# Reshaping a nanobody against a terminase

Our target was a terminase from the Terrabacteria group: MTPTPPTHLPDDVATIWQEVIDTYGDDSIAGPALDAYCSQVAVERAATRAIQSDGLIVEGPKGEPIPHPALELQRRAQDEIRKWGNQFQPRRRR

We started from this nanobody, numbered sequentially along its chain: EVQLVESGGGVVQPGGSLRLSCVASRISRSLPLMAWYRQTPGNQRDWLATIDLYGITAYADSVKGRFTVSRDNAKNTVYLQMNSLRPEDTALYYCRDSDKGYWGQGTLVTVSS

In silico complex, binder last:
Amino acid sequence: MTPTPPTHLPDDVATIWQEVIDTYGDDSIAGPALDAYCSQVAVERAATRAIQSDGLIVEGPKGEPIPHPALELQRRAQDEIRKWGNQFQPRRRR
Amino acid sequence: EVQLVESGGGVVQPGGSLRLSCVASRISRSLPLMAWYRQTPGNQRDWLATIDLYGITAYADSVKGRFTVSRDNAKNTVYLQMNSLRPEDTALYYCRDSDKGYWGQGTLVTVSS
């Protein structure tokens, strides 16, 4: 009865997929667009965890302080999540 | 538990090229954030490149323009194409799952004339 994630999604993306459905309902967004959105969330969460574990500033090859390499990827993923999230609409119910 | 296995290392002359592979096994989750590092004896591992699930990349200045990271998600494989190799690129090269902090065993690259 409750929708289940597409079987092709990796487990972490499938978990996020279920979170989205639980939050917005099964008529909000679907198919490849939902899969792509959930994959962006997976990327954002991974970058966040890496930065939390390693610190925002890490040591570069010559001992110099550099921003964590995942920061650029985190920012991009956050932008994509916002962009896609703003486009959520109920499926054909209007 | 993921297992990362690097391969493709070897001996090459300066100016040469090598392609490294990192195969992930025992994995049911995506690999949203993968990276390459290298290490010389007595030093910490130095970050080289990071690639996300969509193929968006970031590179250390020391390798930008010479090294290219790519991935094949169907094969759970990440690649490092190394061109214009220099003696200072001699190192043990590691693949990392940056999300979970797992490392591969490393593959040795030696650049010598």
């Amino acid at each position: 009865m409750t929708p289940t994630p597409p079987t092709h999604l990796p487990d972490d993306v499938a978990t996020i997929w279920q979170e989205v459905i639980d939050t917005y309902g099964d008529d909000s967004i679907a198919g490849p667009a939902l899969d792509a959105y959930c994959s962006q969330v997976a990327v954002e969460r991974a970058a966040t965890r890496a930065i939390q574990s390693d610190g925002l500033i890490v040591e570069g090859p010559k001992g110099e302080p550099i921003p964590h390499p995942a920061l650029e990827l985190q920012r991009r993923a956050q932008d994509e999540i916002r962009k896609w999230g703003n486009q959520f609409q109920p499926r054909r119910r209007r | 538990e993921v297992q990362l296995v690097e391969s493709g290392g070897g001996v090459v002359q300066p100016g040469g090229s090598l392609r490294l592979s990192c195969v992930a096994s025992r994995i049911s989750r995506s690999l949203p954030l993968m990276a390459w590092y290298r290490q010389t004896p007595g030093n910490q591992r130095d970050w080289l490149a990071t690639i996300d699930l969509y193929g968006i990349t970031a590179y250390a200045d020391s390798v930008k323009g010479r090294f290219t990271v790519s991935r094949d998600n169907a094969k759970n494989t990440v690649y490092l194409q190394m061109n214009s190799l220099r003696p200072e690129d001699t190192a043990l090269y590691y693949c990392r799952d940056s999300d979970k902090g797992y490392w591969g065993q490393g593959t040795l690259v030696t650049v010598s004339s």

All structures and binding changes here were computed rather than measured, reflecting how a structure prediction model judged each variant's interface.

## 1. P32D+D52M

We began with P32D+D52M, and predicted affinity fell sharply against the starting design, our first template. In CDR1, P32 had rested against the target's A42, V43 and A46, while D52 in CDR2 met its V43 and L73. The variant could not be placed reliably. A carboxylate on that nonpolar patch may have been costly, but either change could have been responsible.

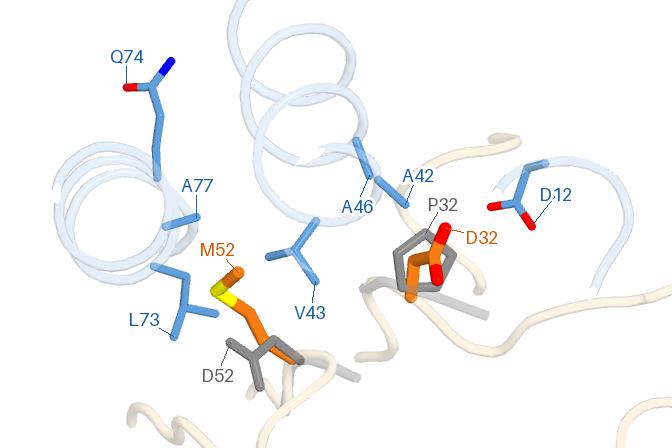
P32D+D52M laid onto the template's pose near target V43, A46 and L73, with old side chains gray, new ones orange and target residues blue. Throughout, dashed lines are the polar contacts of just the one model drawn; only those that persist from model to model count as bonds in the text.

## 2. D99L

D99L, in CDR3, came out far behind in the prediction. The aspartate had touched target A46 and formed a salt bridge with target R49. Leucine has a similar shape but no charge, and the binding arrangement became uncertain, plausibly because that bridge was no longer possible.

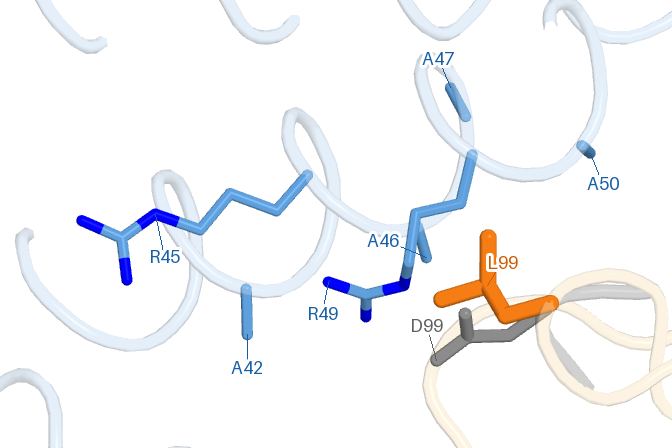
D99L laid onto the template's pose, beside target A46 and R49.

## 3. S98N

Next door, S98N was strongly disfavored by the calculation. The serine had only grazed target A50, yet with asparagine no dependable complex emerged. So faint a contact did not explain the result.

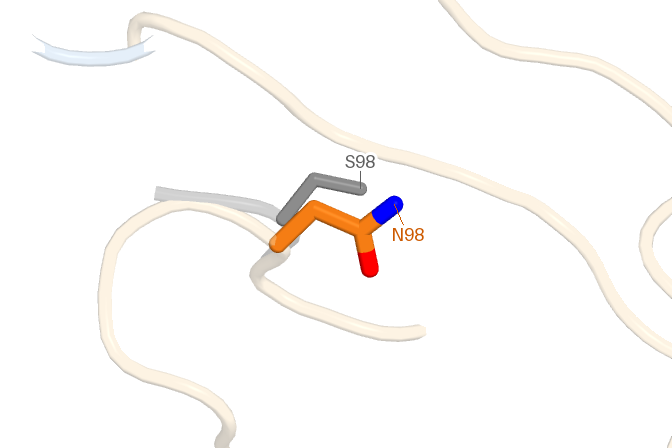
S98N, with no target residue close enough to be drawn.

## 4. L33G+T50V

L33G+T50V was expected to reduce affinity greatly. The binder's L33 had spanned target A46, A47 and L73, and its T50 also leaned on that leucine. The new design's placement was unresolved. Glycine probably removed useful hydrophobic surface, though we could not separate that from the loss of threonine's hydroxyl.

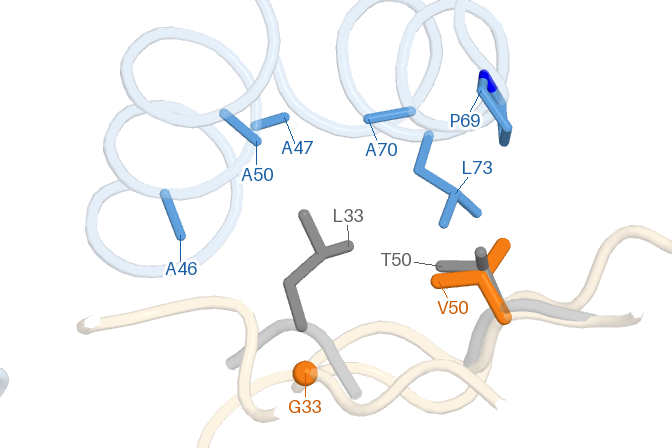
L33G+T50V superimposed on the template's pose, with target A46, A47 and L73.

## 5. L33V+I56R

L33V+I56R ranked far worse and yielded no trustworthy arrangement. Valine shortened the side chain that had reached target A46, A47 and L73. Meanwhile, arginine put a positive charge where isoleucine had lain against the target's own positive R76. Lost packing and repulsion were both reasonable suspects.

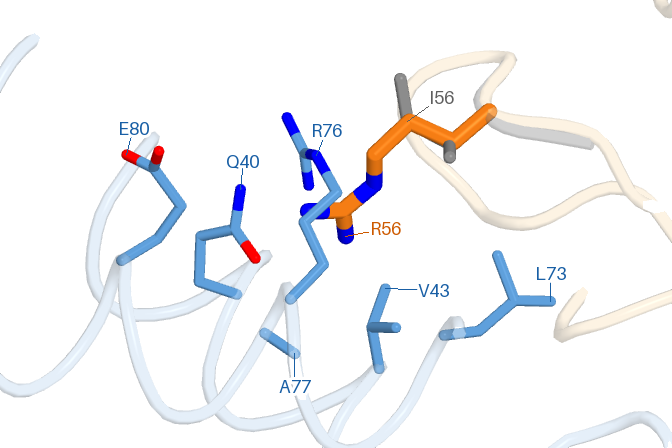
I56R laid onto the template's pose, near target L73 and R76.

## 6. S30A

With S30A, predicted affinity decreased steeply. This CDR1 serine had sat against target P10 and hydrogen-bonded to target D12 through both backbone and side chain. Alanine lacks only the hydroxyl, yet the binder could no longer be positioned with confidence, suggesting that this small polar group was an anchor.

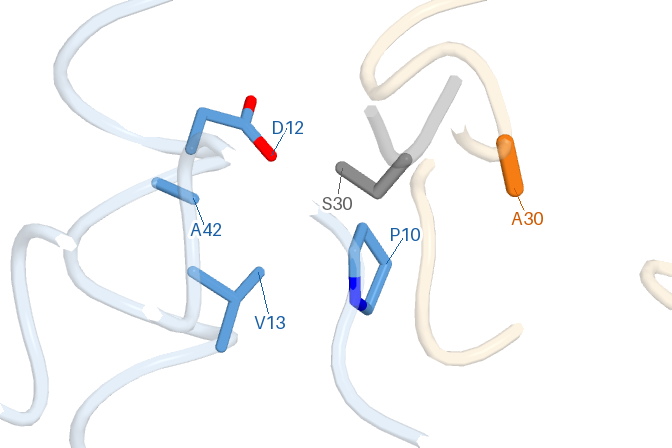
S30A beside target P10, D12 and V13.

## 7. R29M+R96N

R29M+R96N came out behind in the prediction. Methionine preserved position 29's contact with target D12, and the binder's S28 gained packing against target D11. In CDR3, however, N96 found no steady partner where R96 had formed a salt bridge with target D54. That loss seemed the likelier cause, although neither change was tested alone.

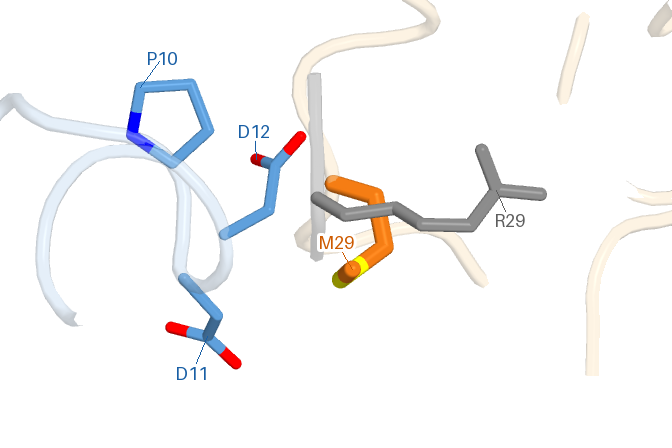
R29M near target P10, D11 and D12.

## 8. D52E

The calculation heavily disfavored D52E. Aspartate had fitted against target V43 and L73, whereas glutamate left the binding geometry in doubt. Notice that the charge stayed the same. Both this and the earlier methionine lengthened the side chain, so space may have been limiting.

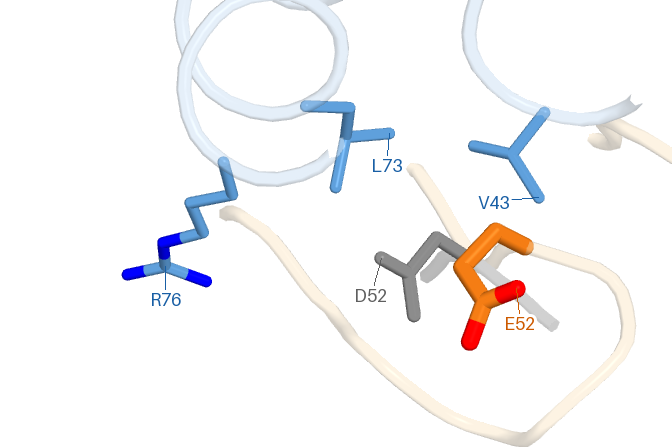
D52E with target V43, L73 and R76.

## 9. L53Y+I56N

L53Y+I56N, both in CDR2, was expected to enhance affinity greatly. Leucine had contacted target S39 and V43; tyrosine kept only S39. Asparagine lay against target R76 as isoleucine had, and the binder's S28 gained packing with target D11. More polar side chains may have suited the serine and arginine, but the contacts did not explain so large a gain or assign the credit. This design became the template.

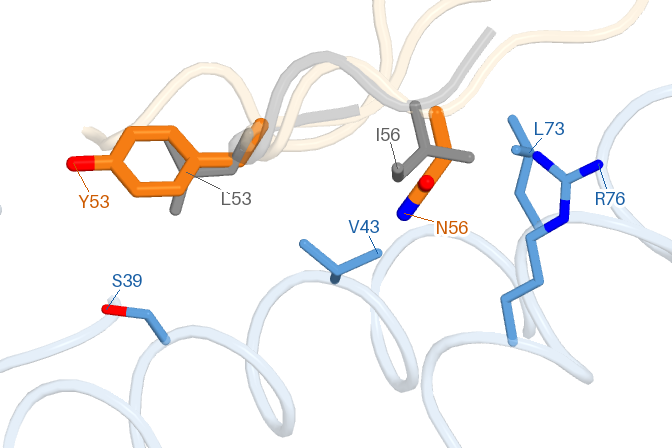
L53Y+I56N facing target S39, V43 and R76.

## 10. S30R

On that template, S30R ranked far worse. Serine's contacts with target P10 and D12 gave way to an uncertain complex. You might expect arginine to pair with the aspartate, but this result and the alanine one both pointed to a need for a short, well-placed hydroxyl.

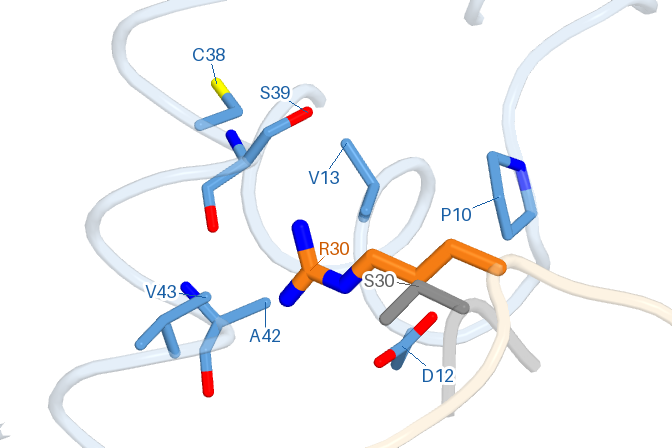
S30R overlaid on the template's pose, near target P10, D12 and V13.

## 11. L33Y+N56E

Predicted affinity dropped a long way with L33Y+N56E. In this template, the binder's L33 touched target A46 and its N56 touched target R76; the variant had no reliable placement. Glutamate could in principle have complemented the arginine, so crowding by tyrosine was a tempting explanation, but the pair left it unproven.

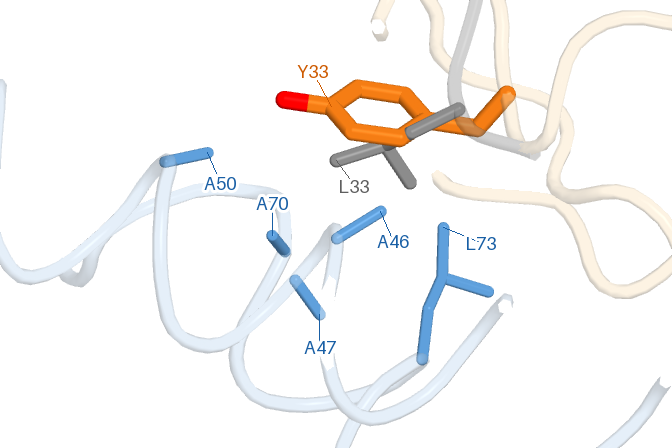
L33Y laid onto the template's pose, among target A46, A47 and L73.

## 12. Y53R

Y53R finished far behind in the prediction. The tyrosine had rested on target S39, and with arginine the model could not settle on a binding mode. A flexible, charged chain was apparently a poor substitute for the neutral ring.

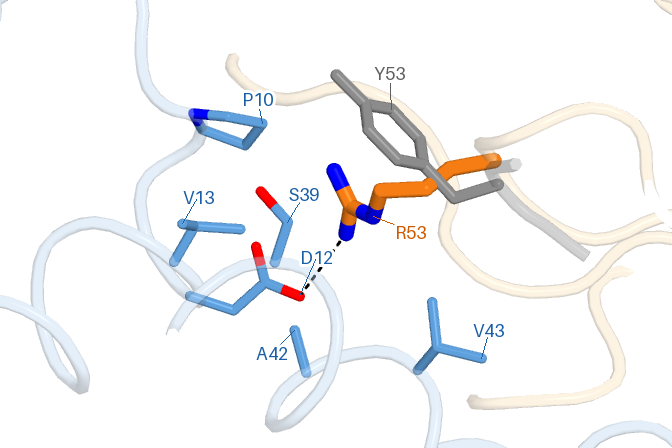
Y53R near target P10, S39 and V43.

## 13. S28R+N56T

S28R+N56T was expected to reduce affinity substantially. Arginine retained the backbone hydrogen bond and packing with target D11, but lost serine's additional hydrogen bond. Threonine still met target R76, while the binder's Y54 lost touch with target V43. The penalty could have come from either change.

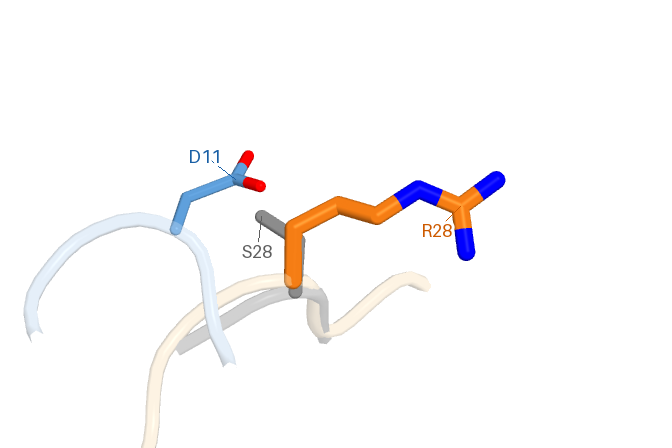
S28R next to target D11.

## 14. A58V

With A58V, predicted affinity increased. Alanine had only brushed target P69 and E72, whereas valine made firm contact with target E72 and L73. Its extra methyl groups probably filled spare room against that helix. The change was carried into the template.

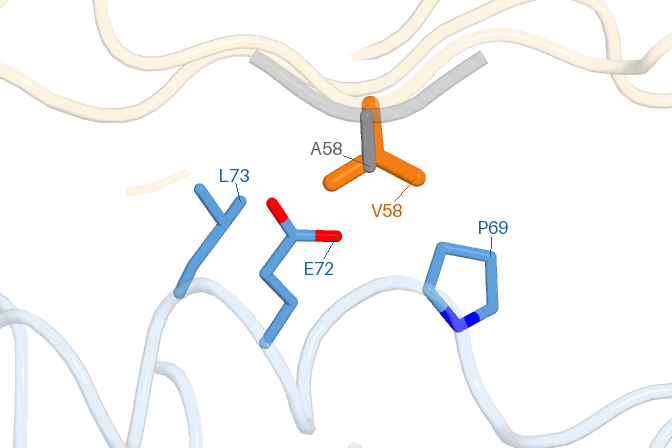
A58V opposite target P69, E72 and L73.

## 15. Y53K

Y53K ranked far worse than the updated template. Lysine reached both target S39 and V43, where tyrosine had met only S39, and the binder's S28 lost its packing against target D11. Touching more residues locally was evidently not enough. Together with arginine, lysine suggested that this site disliked a long, positive side chain.

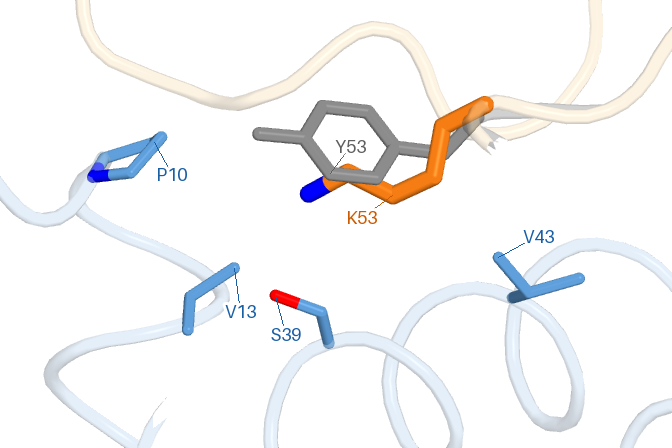
Y53K alongside target S39 and V43.

## 16. S28G

S28G left predicted affinity about the same, and the template kept its serine. Glycine gave up the side-chain hydrogen bond and packing with target D11 but held the backbone-to-backbone bond. The hydroxyl thus looked dispensable, so design 13 more likely suffered from the arginine itself or from N56T.

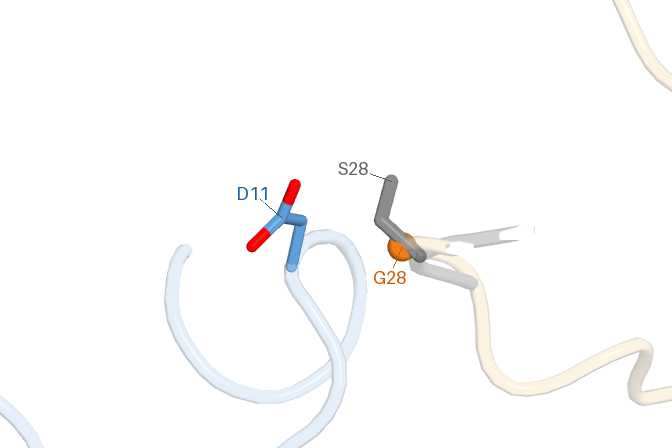
S28G beside target D11.

## 17. Y54V

Y54V was favored by the calculation and was kept. Valine gave up tyrosine's hydrogen bond to the backbone of target A36 while maintaining contact with target S39, Q40 and V43. The binder's Y53 now reached target P10, although its P32 lost target V43. The smaller side chain may have let the neighboring ring settle more comfortably.

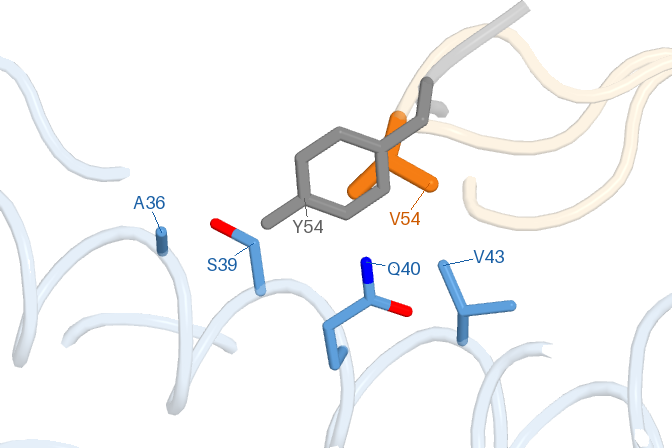
Y54V with target A36, S39, Q40 and V43.

## What this target wants from a binder

The best design carried L53Y+Y54V+I56N+A58V, all in CDR2. It ranked far better than the start and had a confidently predicted interface.

Its sequence was: EVQLVESGGGVVQPGGSLRLSCVASRISRSLPLMAWYRQTPGNQRDWLATIDYVGNTVYADSVKGRFTVSRDNAKNTVYLQMNSLRPEDTALYYCRDSDKGYWGQGTLVTVSS

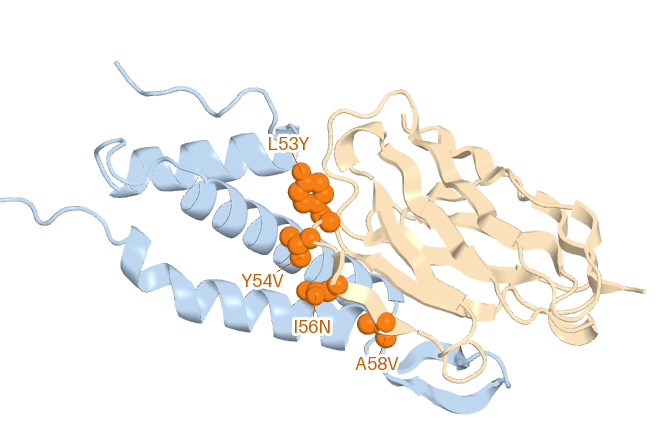
The final complex, with the target pale blue, the binder pale orange and side chains that differ from the start as orange spheres.

So what did the predictions favor? First, they favored keeping two polar anchors on the binder: S30, hydrogen-bonded to target D12, and D99, paired with target R49. At binder position 28, the backbone bond to target D11 appeared sufficient.

Second, they favored modest side chains against the target's helical patch of V43, A46, A47 and L73. The binder's P32, L33, T50 and D52 covered it, though only D52 was tested alone. Valine was preferred to alanine at binder position 58 and to tyrosine at 54, so fit seemed to matter more than size.

Third, they favored neutral, polar groups nearby: the binder's Y53 against target P10 and S39, and its N56 against target R76, a benefit seen as a pair.

The predictions argued against replacing the binder's anchors, lengthening D52, or putting lysine or arginine at 53 or asparagine at 98. Every design that altered L33 also lost ground, always alongside another change. Even a missing hydroxyl or an extra methylene was enough to unsettle the modelled complex.